Mutating a minibinder against a metal-dependent phosphohydrolase

Target phosphohydrolase: MTLNSNRSDIAPLEIIKRYYDPGSRAFESMIPHCTRVMEKALAVARVVAAMHPDMRFIEEAALLHDIGIFKVHAPDIGCTGDAPYVCHGVLGRELLEKEGLPRHALVCERHVGTGITAEEIVAAGLPLPVRDMCPVSLEEIIVAYADKFFSKNPKAGNREKPVDEIAREMAKYGPRQKETFLSWVRRFEPGML

Starting 93-residue minibinder: MKKVIKKFLEEAEKFSKKMKGKRGWLYLRHIKDGESEVLAIMIKKNKKIDYKKIEKKLEDFIKKYGDNPKEYTISEVNSEKELFKYYNSEDFD

In silico complex, binder last:
Amino acid sequence: MTLNSNRSDIAPLEIIKRYYDPGSRAFESMIPHCTRVMEKALAVARVVAAMHPDMRFIEEAALLHDIGIFKVHAPDIGCTGDAPYVCHGVLGRELLEKEGLPRHALVCERHVGTGITAEEIVAAGLPLPVRDMCPVSLEEIIVAYADKFFSKNPKAGNREKPVDEIAREMAKYGPRQKETFLSWVRRFEPGML
Amino acid sequence: MKKVIKKFLEEAEKFSKKMKGKRGWLYLRHIKDGESEVLAIMIKKNKKIDYKKIEKKLEDFIKKYGDNPKEYTISEVNSEKELFKYYNSEDFD
Repeated sequence: MTLNSNRSDIAPLEIIKRYYDPGSRAFESMIPHCTRVMEKALAVARVVAAMHPDMRFIEEAALLHDIGIFKVHAPDIGCTGDAPYVCHGVLGRELLEKEGLPRHALVCERHVGTGITAEEIVAAGLPLPVRDMCPVSLEEIIVAYADKFFSKNPKAGNREKPVDEIAREMAKYGPRQKETFLSWVRRFEPGML
Repeated sequence: MKKVIKKFLEEAEKFSKKMKGKRGWLYLRHIKDGESEVLAIMIKKNKKIDYKKIEKKLEDFIKKYGDNPKEYTISEVNSEKELFKYYNSEDFD
């Protein structure tokens, strides 16, 4: 059985360049982050190779997961759009659906935090569509998990965050967010607890 | 001018004056048949509002989802500080 799919390859960097100037601060903030997330996601996928994760899709989805971020207001990383930061996932979904990549689009929408439930959107009054935006597939979960380890904040550098730091960040958003993240640690990297 | 747009622009003017932070968001939510979509507009405290730009975004949104006022709500996030509590750019990717 071949491990590689016979589907056409996509070119994530070329898609990103349709929206980002390679010399811009936004590009220079996003690409290193997405590259580190991709590397971590692929390492996690190898740990769970017995589950047969789609490696090519994980690579592509991790590189593309933040593509909507130029549309939000986050000037510290060069993003001068008008939308709230929390919207970058749903805005990335919109972009990738227009690019004909609905599977990758779902990774964008479902990666914020450990995913955001419809109940959380209503309870917190978030400026998001009211629907579940939580990762479902193994590949979606792997990308969302890997994403928690790396900040786009220039002061953070390229370091991989320790699990305790991530758990404290998730707790600020609610107990479900923290417990979901810890459940992913137990599933993928239990030695880090 | 459509009733939803007029109401949104009125709320934007009020919000600009009353908001606590330097920036906040006013957002229009469309809800129909269990589906929801959102247009979020950044509002700056006590700054001139570009009504033509906002009206264009509102018109495009309403063209896409319909102009039934009963299917829309308007909500606000008063400052970036309120968003920090949940999903800010430093703590959340």

The site combined the target's Gly125 to Arg131 loop, a patch around His73 and Asp82 to Val86, and a region near Val112 and Tyr173. The binder's first two strands lay against the loop and the patch, while its third helix and tail reached toward Tyr173. All structures here were computed, so every effect on binding is a prediction rather than a measurement.

1. Together, p.Val38Met and p.Tyr87Ile made the predicted binding far worse than that of the starting design, which remained the running best. Val38, on strand 2, had packed against target Pro127, Leu128 and Pro129, and Tyr87, on helix 3, against Val86, Ile116, Leu126 and Tyr173. The candidate could not be placed reliably. Lengthening one side chain and removing the other's ring may have spoiled both fits, but their effects could not be separated.

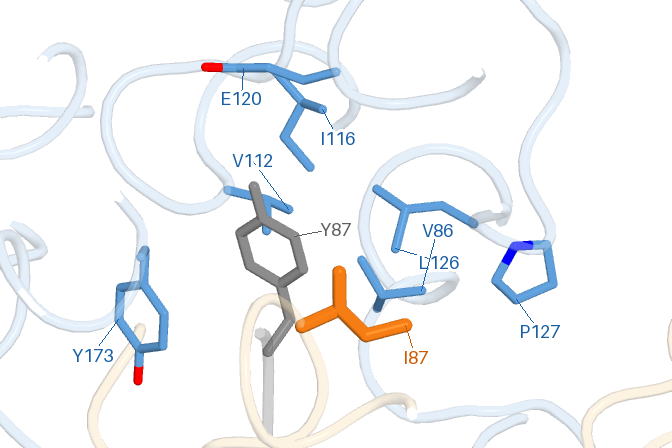
Binder p.Tyr87Ile near target Val86, Ile116, Leu126 and Tyr173, with the old side chain gray, the new one orange and target residues blue. The close-ups each come from a single predicted structure, whose polar contacts are dashed; the discussion ignores those that don't recur across predictions.

2. The predicted effect of p.Leu83Glu was unfavorable, and it was dropped. Leu83, on helix 3, had rested on target Pro84, and the mutant had no dependable binding position. A carboxylate is probably a poor substitute for leucine against a nonpolar proline ring.

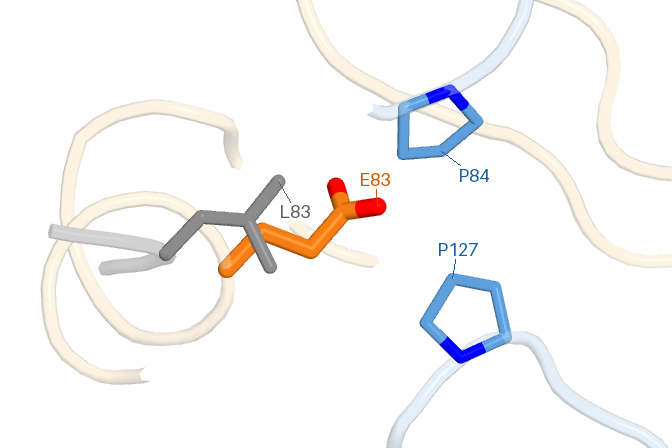
Binder p.Leu83Glu with target Pro84 and Pro127.

3. With p.Lys81Glu and p.Phe92Tyr, the binder was predicted to hold the target more firmly, and it became the running best. Loop position 81 made no lasting contact either way. In the tail, Phe92 had packed on target Val112, Gly113 and Tyr173, whereas Tyr92 lay against Ala74, Asp76, Ile77, Tyr85 and Lys152. Its backbone kept a hydrogen bond to Tyr85 and added bonding to Lys152, and binder Glu90 gained a backbone bond to Asn153. The repositioned tail may have helped, though neither mutation was tested alone.

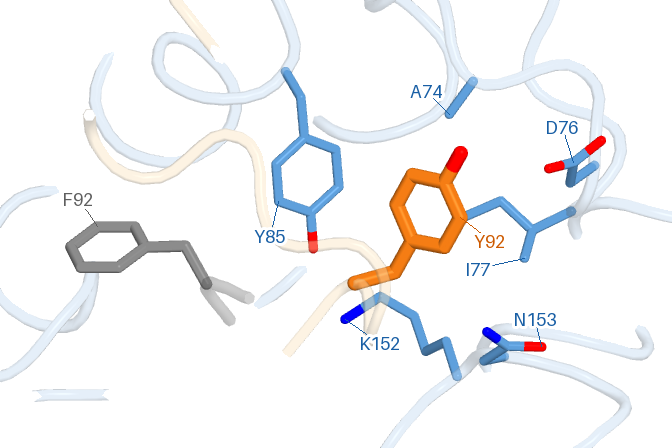
Binder p.Phe92Tyr, with the old binder laid onto the new pose, near target Asp76, Ile77, Tyr85 and Lys152.

4. According to the prediction, the p.Arg23Asn plus p.Ser36Met variant bound far worse than the running best and was discarded. On strand 1, Arg23 had packed on and hydrogen-bonded to target His73, which the shorter asparagine only grazed. On strand 2, Met36 still touched Val130 but lacked serine's contacts with Pro129 and Arg131. Binder Tyr27 and Arg29 also lost hydrogen bonds to Gly125 and Leu126, respectively. Either mutation could have loosened the strands' grip.

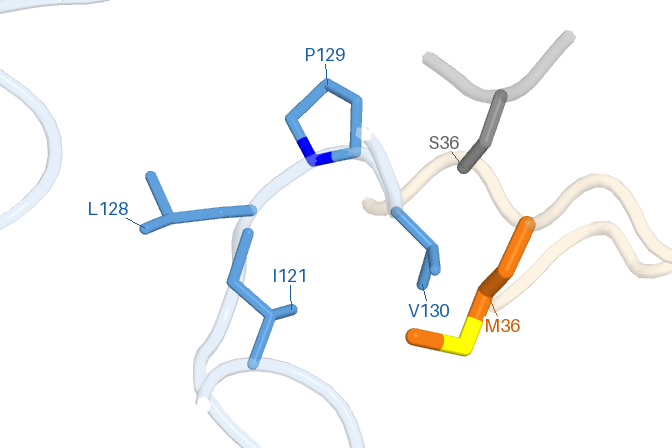
Binder p.Ser36Met beside target Leu128, Pro129 and Val130.

5. Honestly, the p.Lys85Ile mutant looked like a big step backward in predicted binding, so lysine stayed. This helix 3 residue had only brushed target Lys172 and Tyr173, yet the mutant yielded no trustworthy complex. Such faint contacts did not explain the loss.

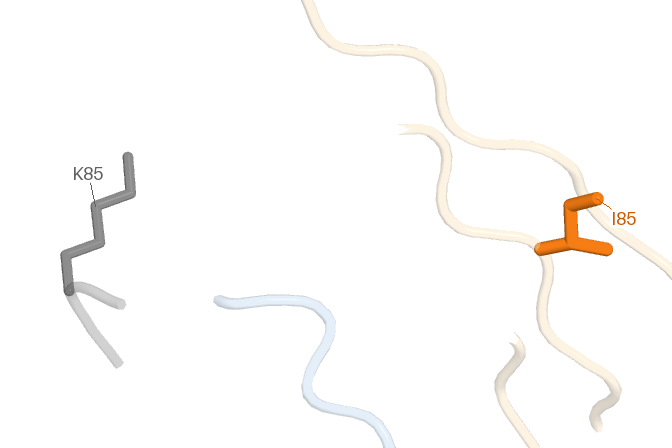
Binder p.Lys85Ile laid onto the earlier design's pose, with no target residue close enough to draw.

6. In the modelled complex, p.Glu80Arg bound far less favorably than the running best and was rejected. Glu80, in the loop before helix 3, was by then scarcely touching target His73, and the arginine version found no convincing position. The charge reversal may have mattered, but the contacts left the cause open.

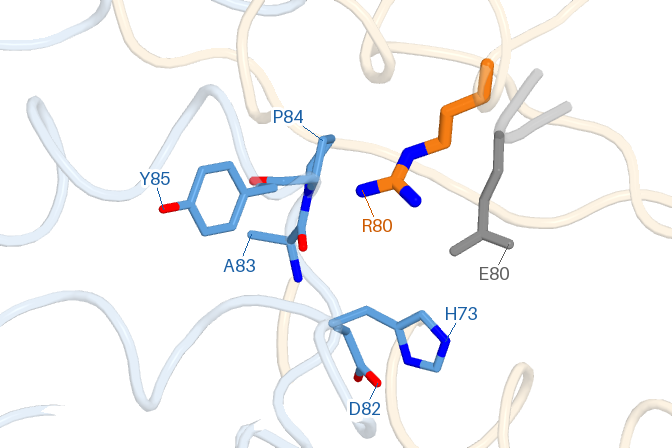
Binder p.Glu80Arg laid onto the earlier design's pose, near target His73 and Asp82 to Tyr85.

7. Introducing p.Tyr86Asn made the binder's predicted binding worse, so it was not kept. Tyr86, on helix 3, had packed on target Ala124 and Leu126, while asparagine touched Lys172 and Tyr173 instead. Its neighbor Tyr87 lost Val112 and Gln177. Binder Phe84 and Ser89 gained contacts, but these apparently did not make up for losing the ring.

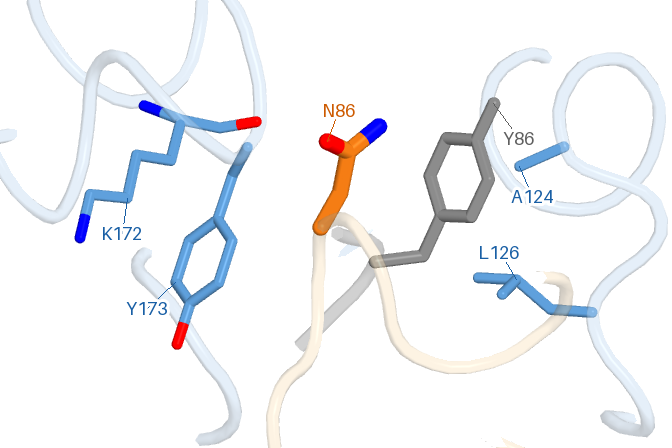
Binder p.Tyr86Asn among target Ala124, Leu126, Lys172 and Tyr173.

8. The computed effect of p.Ser36Arg with p.Tyr92Gln was strongly unfavorable, and both were dropped. Ser36 had fitted against target Pro129 and Val130 with hydrogen bonds to Val130 and Arg131, and Tyr92 had packed around Ile77, Tyr85 and Lys152. No reliable complex emerged. Crowding at position 36, as methionine may also have caused, or loss of the tail's ring could have been responsible.

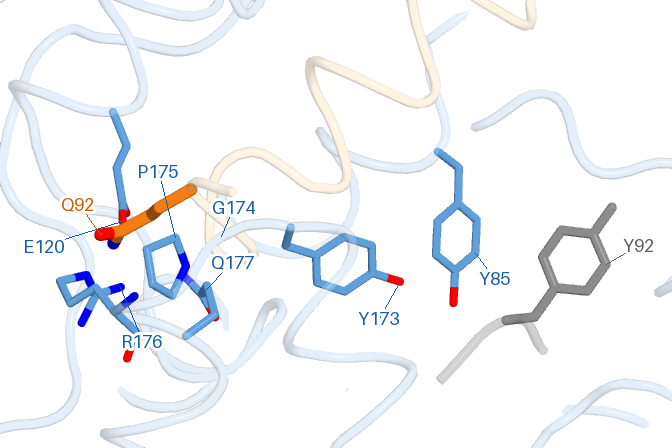
Binder p.Tyr92Gln laid onto the earlier design's pose, near target Tyr85, Tyr173 and Gln177.

9. With p.Arg29Trp, the binder was expected to hold the target less firmly, and arginine was retained. From strand 1, Arg29 had hydrogen-bonded to the backbone of target Leu126 and Leu128 and packed on Val130. Tryptophan merely packed on Pro127, and binder Tyr27 and Ser36 lost hydrogen bonds too. Arginine's flexible reach and multiple donors probably suited the loop's backbone better than a rigid ring.

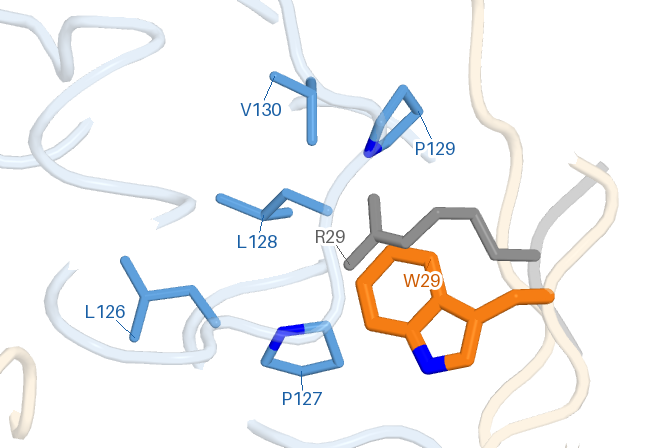
Binder p.Arg29Trp along target Leu126 to Val130.

10. The p.Glu90Leu variant was predicted to bind better than the running best and replaced it. In the tail, Glu90 had offered a backbone hydrogen bond to target Asn153, whereas leucine packed on Ile77 and Tyr85. Covering these hydrophobic side chains plausibly paid off, as may removing a negative charge near Asp76. Elsewhere, binder Phe84 took over Pro84 and Pro127 from Leu83, which now touched Ala124, and Arg23 lost its hydrogen bond to His73.

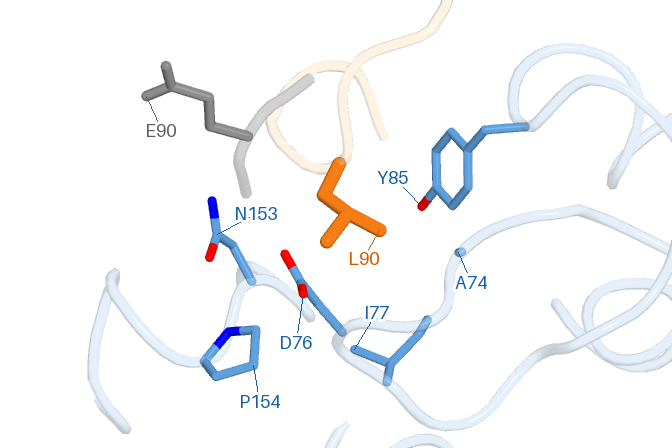
Binder p.Glu90Leu near target Asp76, Ile77, Tyr85 and Asn153.

11. Frankly, p.Tyr27Trp looked like a major setback in the prediction, and it was set aside. Tyr27, on strand 1, had packed on target Pro127 and hydrogen-bonded to the Gly125 backbone. Tryptophan spread over Gly125, Leu126 and Pro127 without that bond, while binder Ser36 lost its bond to Arg131 and Tyr87 lost Tyr173. A well-placed hydroxyl seemed to matter more than extra surface.

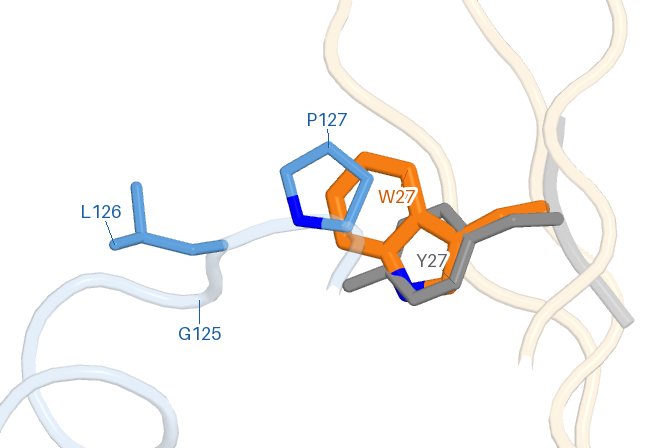
Binder p.Tyr27Trp against target Gly125, Leu126 and Pro127.

12. As modelled, p.Asp91Gly bound much less favorably than the running best, so aspartate stayed. This tail residue had hydrogen-bonded to target Asn153, while glycine hardly reached Tyr85 and Tyr173. Binder Tyr86 also lost a backbone bond to Tyr173, although Tyr92 gained one to Tyr85. Glycine likely both removed an anchor and made the tail floppier.

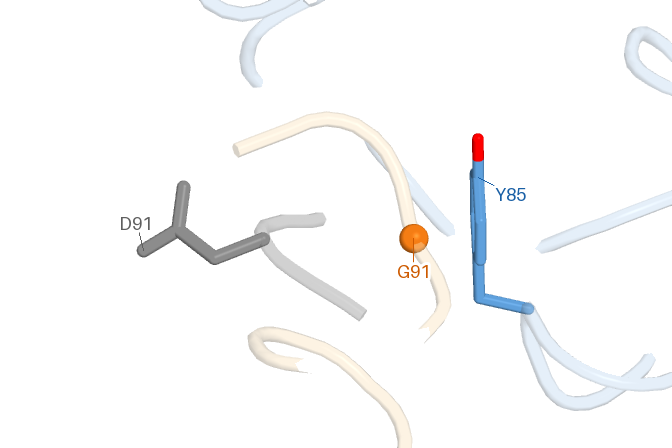
Binder p.Asp91Gly, with the old binder laid onto the new pose, beside target Tyr85.

13. The mutation p.Tyr92Trp made predicted binding far worse and was not carried forward. In the current running best, Tyr92 sat against target Val112, Gly113, Met170 and Tyr173 and hydrogen-bonded to Gln177. Tryptophan occupied the same area and touched Ile116, but lost Met170 and the hydrogen bond. The pocket seemed to prefer tyrosine's size and hydroxyl.

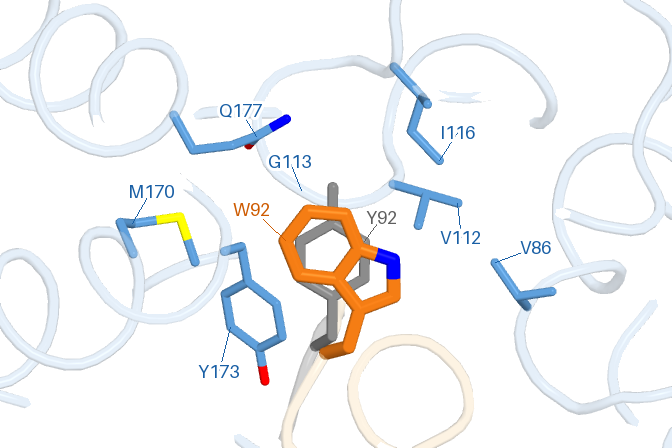
Binder p.Tyr92Trp among target Val112, Ile116, Met170, Tyr173 and Gln177.

14. The predicted effect of p.Glu82Lys was favorable, making this candidate the running best. Neither residue at this helix 3 position touched the target consistently, so contacts did not account for the gain. An effect on overall charge or on the helix was possible.

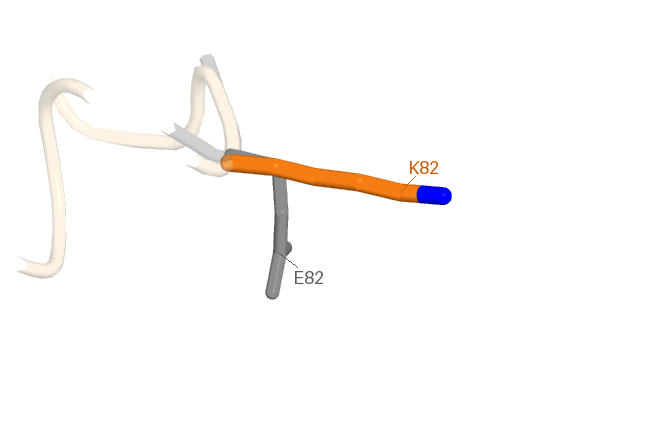
Binder p.Glu82Lys, with no target residue near enough to show.

15. With p.Val38Phe, the binder held the target far less firmly in the prediction, so valine stayed. Val38 had nestled against target Pro127, Leu128 and Pro129. Phenylalanine kept only Pro129 and reached toward Cys87 and Val90. The spot probably suited a compact side chain, which would also fit the earlier candidate carrying methionine here.

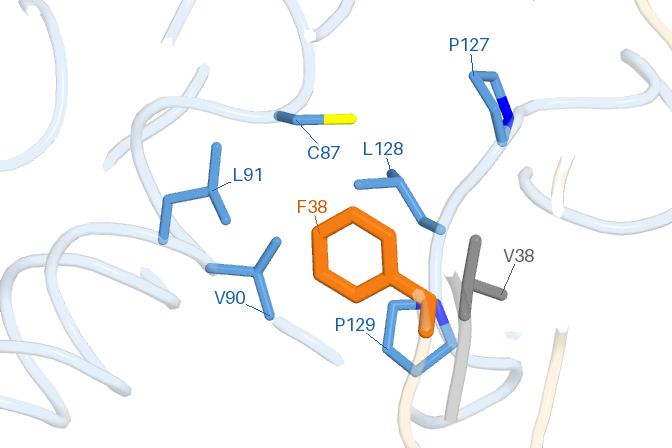
Binder p.Val38Phe near target Cys87, Val90 and Pro127 to Pro129.

The overall best was candidate 14, carrying p.Lys81Glu, p.Glu82Lys, p.Glu90Leu and p.Phe92Tyr. It had a confidently modelled interface and was predicted to bind far better than the start.

Final binder: MKKVIKKFLEEAEKFSKKMKGKRGWLYLRHIKDGESEVLAIMIKKNKKIDYKKIEKKLEDFIKKYGDNPKEYTISEVNSEEKLFKYYNSLDYD

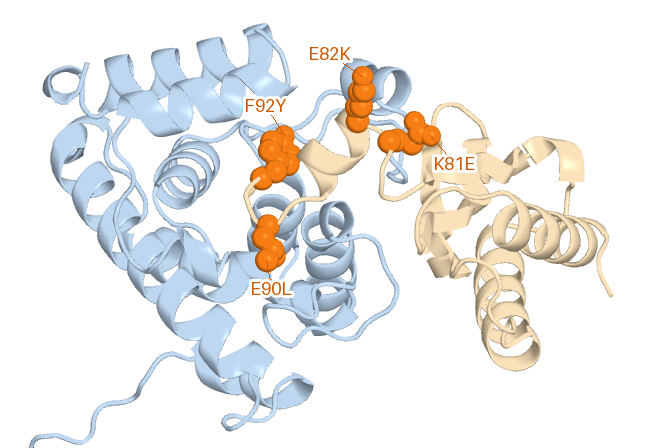
The whole final complex, with the target pale blue, the binder pale orange and side chains that differ from the start as orange spheres.

Along the target's Gly125 to Arg131 loop, the predictions favored binder Tyr27 and Arg29 for hydrogen bonds to the backbone, and compact Val38 for packing. Small Ser36 probably belonged there too, though it was only changed in pairs. Helix 3 did best with nonpolar or aromatic side chains at 83 and 86, alongside Tyr87 on target Ile116, Leu126 and Tyr173. In the tail, the predictions favored Leu90 on target Ile77 and Tyr85, Asp91 bonding to Asn153, and Tyr92 reaching Gln177. Binder Glu80, Lys82 and Lys85 were preferred despite little or no contact. The things to avoid were bulky rings in place of hydrogen-bonding or snug residues, polar replacements on helix 3's packing face, and glycine at position 91.